# Fitting a minibinder to Spore-associated protein A

A tryptophan lies beside a glutamate on the strands of Spore-associated protein A, from Streptomycetaceae, facing two helices of an 86-residue minibinder. All structures and binding effects here are computed, not measured.

Target sequence: MNAVRRRAASTAAALALTAAATLAATGTAEAAVGPSVCGAGYNVVETANIGSVGKLYLTWNASTGKNCAVTIRNAPGPAVWMEVWVTRLDTGAGDVDNGDYTQYAGPVYINGRGTCIAFGGTIGNVSVTRGPGHCG

Starting binder: QKLELSKKEKKEVLSILEEYKDALEKSGGSSDFNIKDLSEDTKLIILAQYKNIKRKSGVSIKNMSSKQKEKFFRKIKSIIKDYKNQ

Co-folded model of the target and the binder:
């Protein structure tokens, strides 16, 4: 007698008359790690190779006036020393991220309005530095 | 936008680079750079890295620990190498 009352579980059969059954491609492909880790509104303004092993990206968000930098391996793998940095050349204000990472370092941000900047990245023992530049 | 070092800044970066050169020589390493040959851009970037360290740690180059100097000088070496190969 203990199973006499069950809730009727209706699947919400959406009576949506879908005259056009469009296949919504809901593939949330895990985006390859890229400069979009800087977030919405940040657009790439420079890319540099770190030897053959990765790339350094600099992005800009005109709404916030910030630059963002990331260092990204060409292929993820066992943890290796990685670094990214971005620095105002007028004051030395800036940000750095480093550690033993499998895929990327960063994001790091600075207020980039009204200054030239420099930025750089490291993967293992391979590095690149860029600047002065982006002086707006 | 000013891309030039002031007189004060030139003196400060020269002091930093002399500390770096002295450290290379004491370690028995061959110095592959001449301070006179470094571009103004290279000096600007090195000085900005020093200013960043000072802002975060409050220490001047004279008062840096051995670990702080090792990290800073490693970054100087990397910057010089990249601009030498331009």
């Amino acid at each position: 007698m203990n199973a006499v009352r069950r809730r009727a579980a209706s699947t919400a059969a959406a009576l949506a008359l879908t005259a056009a059954a469009t296949l919504a491609a809901t593939g949330t492909a895990e985006a390859a790690v890229g400069p979009s880790v800087c977030g919405a509104g940040y657009n790439v303004v420079e890319t540099a190779n770190i030897g053959s092993v990765g790339k350094l990206y600099l992005t800009w968000n005109a709404s916030t006036g910030k630059n963002c930098a990331v260092t990204i391996r060409n292929a993820p793998g066992p943890a290796v020393w990685m670094e990214v940095w971005v620095t105002r050349l007028d004051t030395g204000a800036g940000d750095v991220d480093n550690g033993d990472y499998t895929q990327y370092a960063g994001p790091v941000y600075i207020n980039g309005r009204g200054t030239c900047i420099a930025f750089g990245g490291t993967i293992g023992n391979v590095s690149v530095t860029r600047g002065p530049g982006h002086c707006g | 936008q000013k891309l030039e070092l002031s007189k004060k800044e030139k003196k400060e970066v020269l002091s930093i680079l002399e500390e770096y050169k002295d450290a290379l020589e004491k370690s028995g390493g061959s110095s592959d750079f001449n301070i006179k040959d470094l571009s103004e851009d290279t000096k600007l970037i090195i000085l900005a890295q020093y200013k960043n360290i000072k802002r975060k740690s409050g220490v001047s180059i004279k008062n840096m620990s051995s670990k702080q100097k090792e990290k800073f000088f490693r970054k100087i070496k990397s910057i010089i190498k990249d601009y030498k190969n331009q």

Each mutant carries substitutions in the binder and is compared with the baseline, the best design so far.

## Mutant 1

Assume Asn52Glu, Lys56His and Lys75Tyr are introduced. Is binding predicted to drop? Yes, sharply.

No reliable pose emerges, so the cause is uncertain. The substitutions remove Asn52's hydrogen bond to the target's Gly92 backbone and Lys75's salt bridge to target Glu83. The starting design remains the baseline.

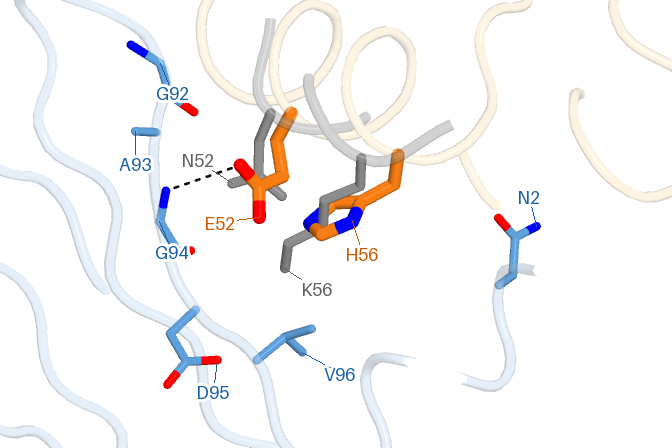
Asn52Glu and Lys56His near target Gly92 and Asp95, with old side chains gray, new ones orange and target residues blue. Dashes in these pictures mark polar contacts in a single prediction; the text goes by what most predictions agree on, which may be fewer bonds.

## Mutant 2

Would Asp41Ser, Gln49Tyr and Asp82Asn make a stronger or weaker candidate? Stronger, by prediction.

On helix 2, Tyr49 keeps glutamine's contact with target Trp85 but hydrogen-bonds to Glu83 instead of Thr87. A ring tipped with a hydroxyl plausibly suits that pair. Ser41 still touches target Pro132, while Asn82 keeps target Thr129 and gives up the Arg130 salt bridge. All three carry forward, sharing the credit.

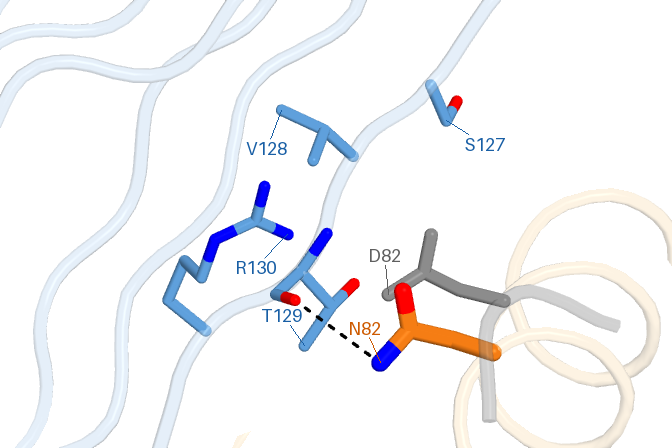
Asp82Asn beside target Thr129 and Arg130.

## Mutant 3

What do Asn52Ala, Lys71Arg and Lys75Thr do to the interaction? They are predicted to tighten it.

The pose shifts. Ala52 gives up asparagine's hydrogen bonds and rests against target Asp95 and Val96, perhaps letting helix 2 settle better. On helix 3, Arg71 stays on target Trp81 and adds a salt bridge to Asp100. Thr75 replaces the salt bridge to target Glu83 with a hydrogen bond and touches Trp85. This mutant becomes the baseline.

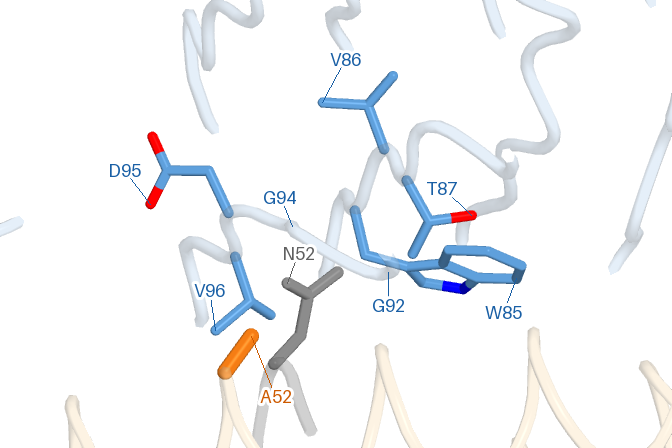
Asn52Ala beside target Asp95 and Val96.

## Mutant 4

Suppose Ser30Lys, Leu44Lys and Lys81Asp are introduced. Is binding predicted to drop? No, it is predicted to stay level.

Binder positions 30 and 81 make no lasting target contact. Lys44 exchanges leucine's packing against target Leu89 for a hydrogen bond to its backbone, possibly an even trade. The baseline stands.

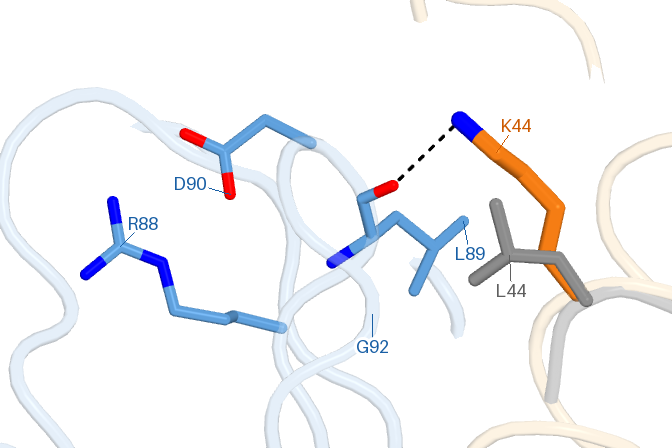
Leu44Lys beside target Leu89.

## Mutant 5

Would Tyr49Gln, Arg71Lys and Thr75Leu give a stronger or weaker candidate? Much weaker, according to the prediction.

Gln49 and Leu75 still touch target Trp85, but both positions lose their hydrogen bonds to Glu83, and Lys71 lacks the bridge to target Asp100. A new bond from binder Ser78 to that glutamate apparently cannot compensate.

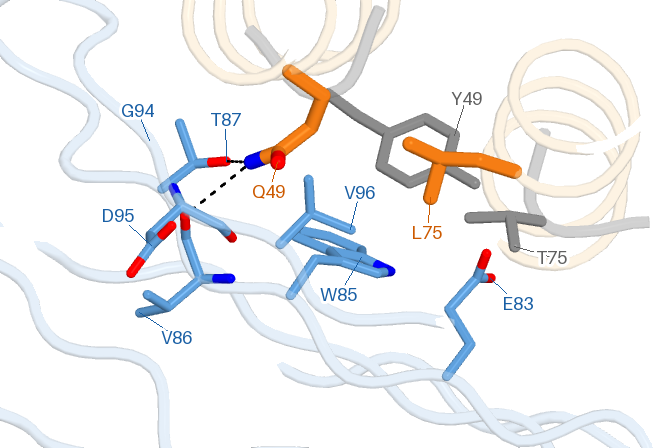
Tyr49Gln and Thr75Leu near target Glu83 and Trp85.

## Mutant 6

How do Ile45Thr, Arg55Lys and Arg74Ala affect the interaction? It is predicted to hold.

Ile45 touches target Trp85, Leu89, Ala118 and Pro132, whereas threonine keeps only Trp85. The arginines' hydrogen bonds to target Gly94, Gly124 and Asn125 also vanish. These contacts seem dispensable, or are offset by new packing from binder Ala52 and Ser78. Nothing carries forward.

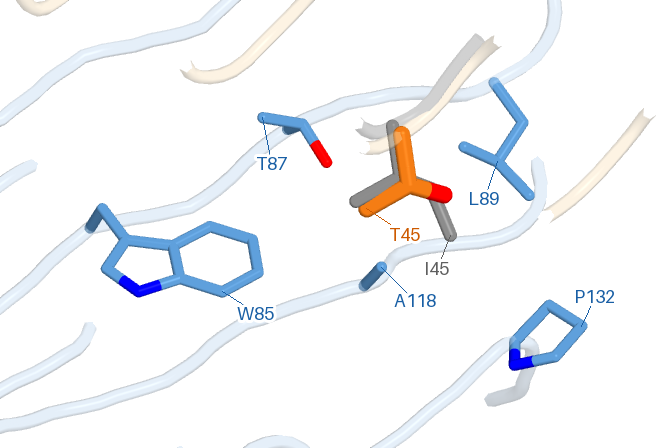
Ile45Thr among target Trp85, Leu89, Ala118 and Pro132.

## Mutant 7

Assume Ala48Asp, Ser78Tyr and Gln86Thr are made. Is binding expected to fall? Yes, steeply.

Ala48 fits against target Thr87 and Gly92. Aspartate keeps only Thr87, and its charge may be costly in such close quarters. Tyr78 loses serine's side-chain hydrogen bonding to target Thr129, and Thr86 loses the bond to target Gly131. Any of these could contribute.

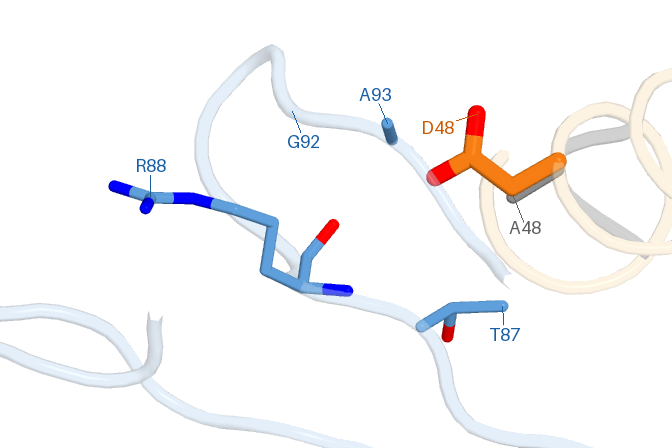
Ala48Asp beside target Thr87 and Gly92.

## Mutant 8

Is a mutant with Leu3Tyr, Tyr49Gln and Ala52Asn stronger or weaker? Neither: predicted binding is about equal.

Unlike in mutant 5, Gln49 hydrogen-bonds to target Glu83 while touching Trp85, suggesting that the bond matters more than the ring. Asn52 keeps alanine's packing and bonds to the target's Asp95 backbone. Tyr3 only grazes the target loop that leucine lies against. The baseline is retained.

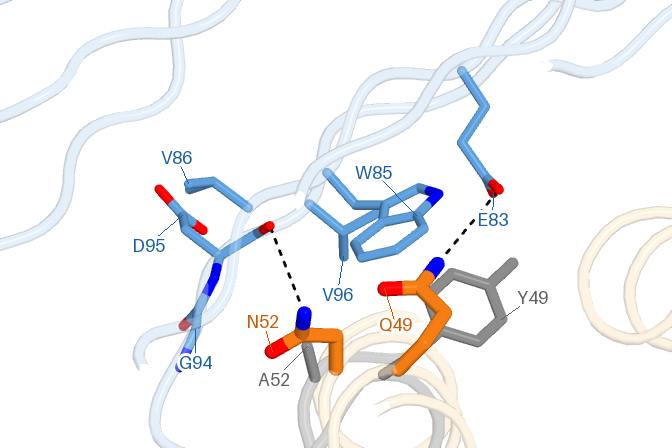
Ala52Asn and Tyr49Gln near target Glu83, Trp85 and Asp95.

## Mutant 9

What do Leu3Pro, Tyr49Asn and Arg55Pro do to the interaction? They are predicted to loosen it greatly.

Asn49 touches target Trp85 but seems too short to reach Glu83. Pro55 loses the bond to target Gly94 and, lacking a backbone NH, may distort helix 2. Pro3 gives up most of leucine's contact with the target loop at Leu89.

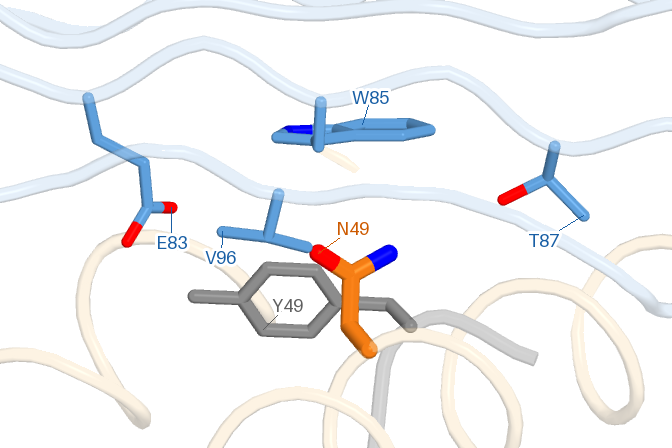
Tyr49Asn near target Glu83 and Trp85.

## Mutant 10

Suppose Ser39Pro, Leu44Lys and Lys81Asp are made. Does predicted binding drop? No, it stays about level.

This proline falls in a binder loop with no persistent target contact, and Lys44 again bonds to the target's Leu89 backbone. As in mutant 4, Arg71's bridge to target Asp100 disappears, so it appears optional. The baseline is unchanged.

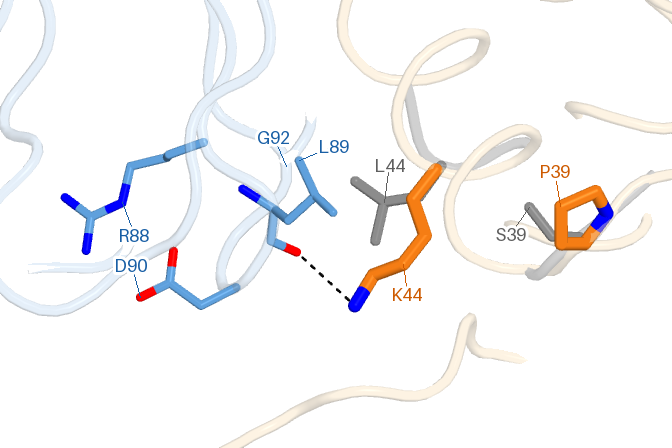
Leu44Lys and Ser39Pro, shown with target Leu89 and Asp90.

## Mutant 11

Would Gln1Glu, Lys56Arg and Asn82Asp make a stronger or weaker candidate? Weaker, as modelled.

Arg56 gains a salt bridge to target Asp97 and hydrogen bonds to Asn98 and Tyr101. However, Glu1 brings a like charge near target Asp90, and Asp82, lacking asparagine's donor group, loses the bond to the target's Gly131 backbone. Those costs may outweigh the gains.

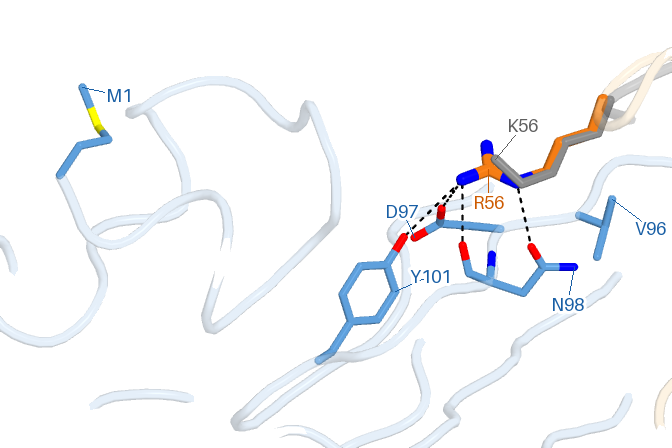
Lys56Arg beside target Asp97, Asn98 and Tyr101.

## Mutant 12

How do Ile45Ala, Tyr49Arg and Arg71Lys change the interaction? It is predicted to become far looser.

The complex is too uncertain to reveal new contacts. Ile45 and Tyr49 both cover target Trp85 in the baseline, so shrinking one while charging the other may undo that patch.

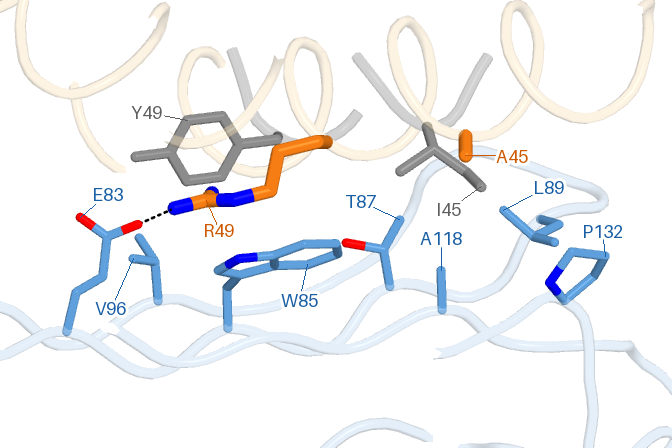
Tyr49Arg and Ile45Ala near target Glu83, Trp85 and Leu89.

## Mutant 13

Assume Leu3Ile, Ile45His and Ile79Lys are introduced. Is binding predicted to drop? Yes, by a wide margin.

His45 and Lys79 both leave target Trp85 for Thr129, Ile3 lets go of the target, and the pose shifts, taking Ala52 off target Asp95 and Val96. Stripping two hydrophobic partners from the tryptophan is a plausible cause.

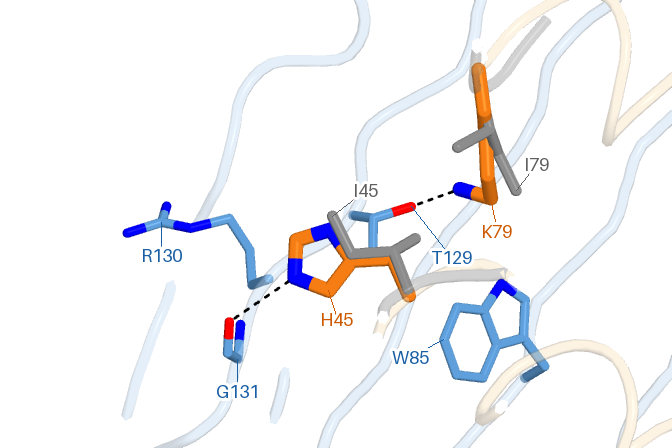
Ile45His and Ile79Lys near target Trp85 and Thr129, with the old binder laid onto the new pose.

## Mutant 14

Would Leu3Tyr, Lys56Glu and Ile79Gln strengthen or weaken the candidate? Neither, the prediction suggests.

Gln79 preserves isoleucine's contact with target Trp85, and Tyr3 keeps leucine's loop contacts. Glu56 stays on target Val96 despite the like charge of Asp97 nearby. Retained packing may explain the tolerance. The baseline stays.

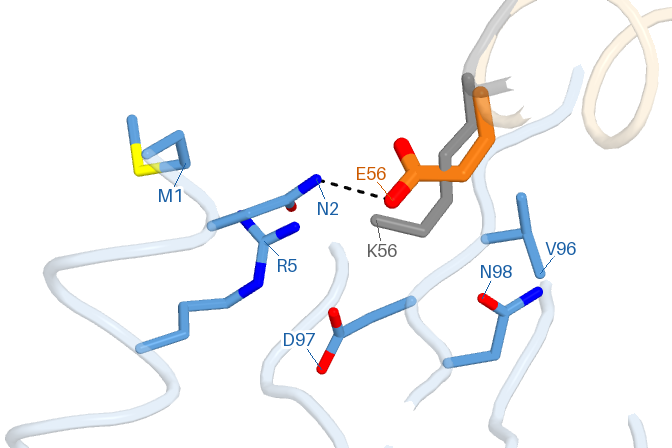
Lys56Glu beside target Val96 and Asp97.

## Mutant 15

What do Ala52Asn, Arg55Lys and Asn82Ser do to the interaction? They are expected to loosen it.

Asn52 touches target Gly94 in place of Asp95, and Lys55 loses arginine's backbone bond. Ser82 bonds to target Thr129 instead of Gly131. The first two substitutions appear separately in level mutants, which casts suspicion on Asn82Ser without isolating it.

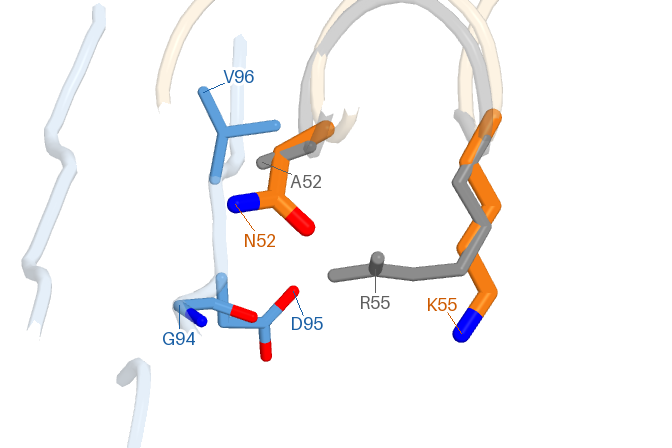
Ala52Asn and Arg55Lys near target Gly94, Asp95 and Val96.

## Mutant 16

Suppose Ala52Arg, Arg71Met and Ile79His are introduced. Does computed binding fall? Yes, severely.

Without a dependable pose, no new contacts explain it. Arginine may be too large for alanine's place against target Asp95 and Val96, though the partners of target Trp81 and Trp85 change too.

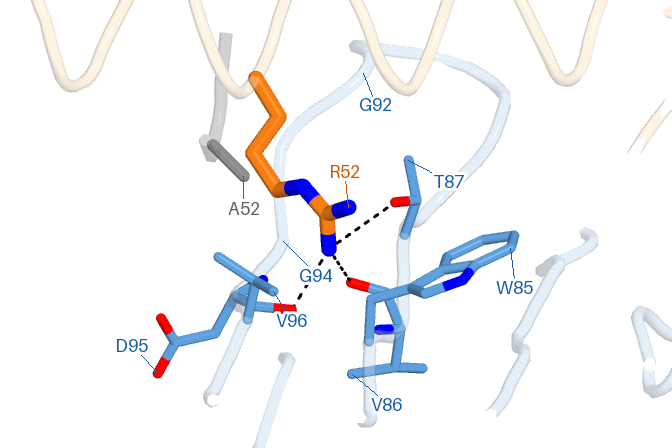
Ala52Arg near target Gly94, Asp95 and Val96.

## Mutant 17

Would Tyr49Glu, Ala52Leu and Lys56Met give a stronger or weaker candidate? Weaker, by prediction.

Glu49 still touches target Trp85 but confronts Glu83 with a like charge instead of a hydrogen bond, a likely penalty. Leu52 and Met56 remain on target Val96, while binder Ile53 loses contact with it.

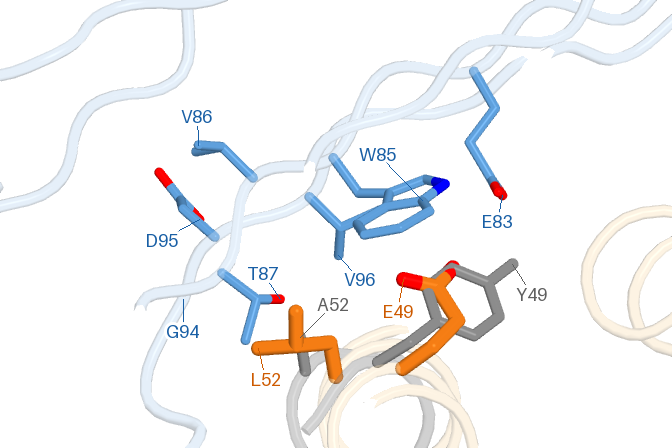
Ala52Leu and Tyr49Glu near target Glu83, Trp85 and Val96.

## What the target wants

The best design is mutant 3, predicted to bind far better than the start. It carries Asp41Ser, Gln49Tyr, Asn52Ala, Lys71Arg, Lys75Thr and Asp82Asn.

Final binder: QKLELSKKEKKEVLSILEEYKDALEKSGGSSDFNIKDLSESTKLIILAYYKAIKRKSGVSIKNMSSKQKERFFRTIKSIIKNYKNQ

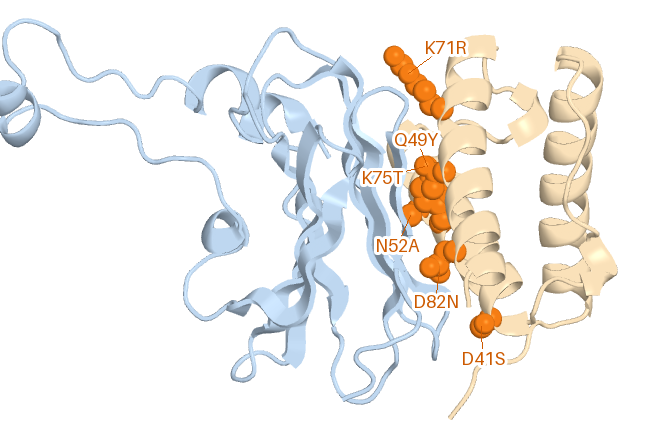
The final complex, with the target pale blue, the binder pale orange and side chains that differ from the start as orange spheres.

Because substitutions come in groups, each positional preference is an inference. The predictions favor surrounding target Trp85 with uncharged side chains at binder positions 45, 49, 75 and 79, with Tyr49 and Thr75 hydrogen-bonding to target Glu83. Isoleucine suits 45 and 79, although Thr45 or Gln79 is tolerated while still touching the tryptophan.

They also favor alanine at binder positions 48 and 52, close against the target's strands, and Asn82 to reach the target's Gly131 backbone. Binder positions 30, 39, 44, 74 and 81 look permissive.

The predictions disfavor mutants with acids at binder positions 48, 49 or 82, charged residues at 52, proline within helix 2, or the loss of several of target Trp85's partners at once.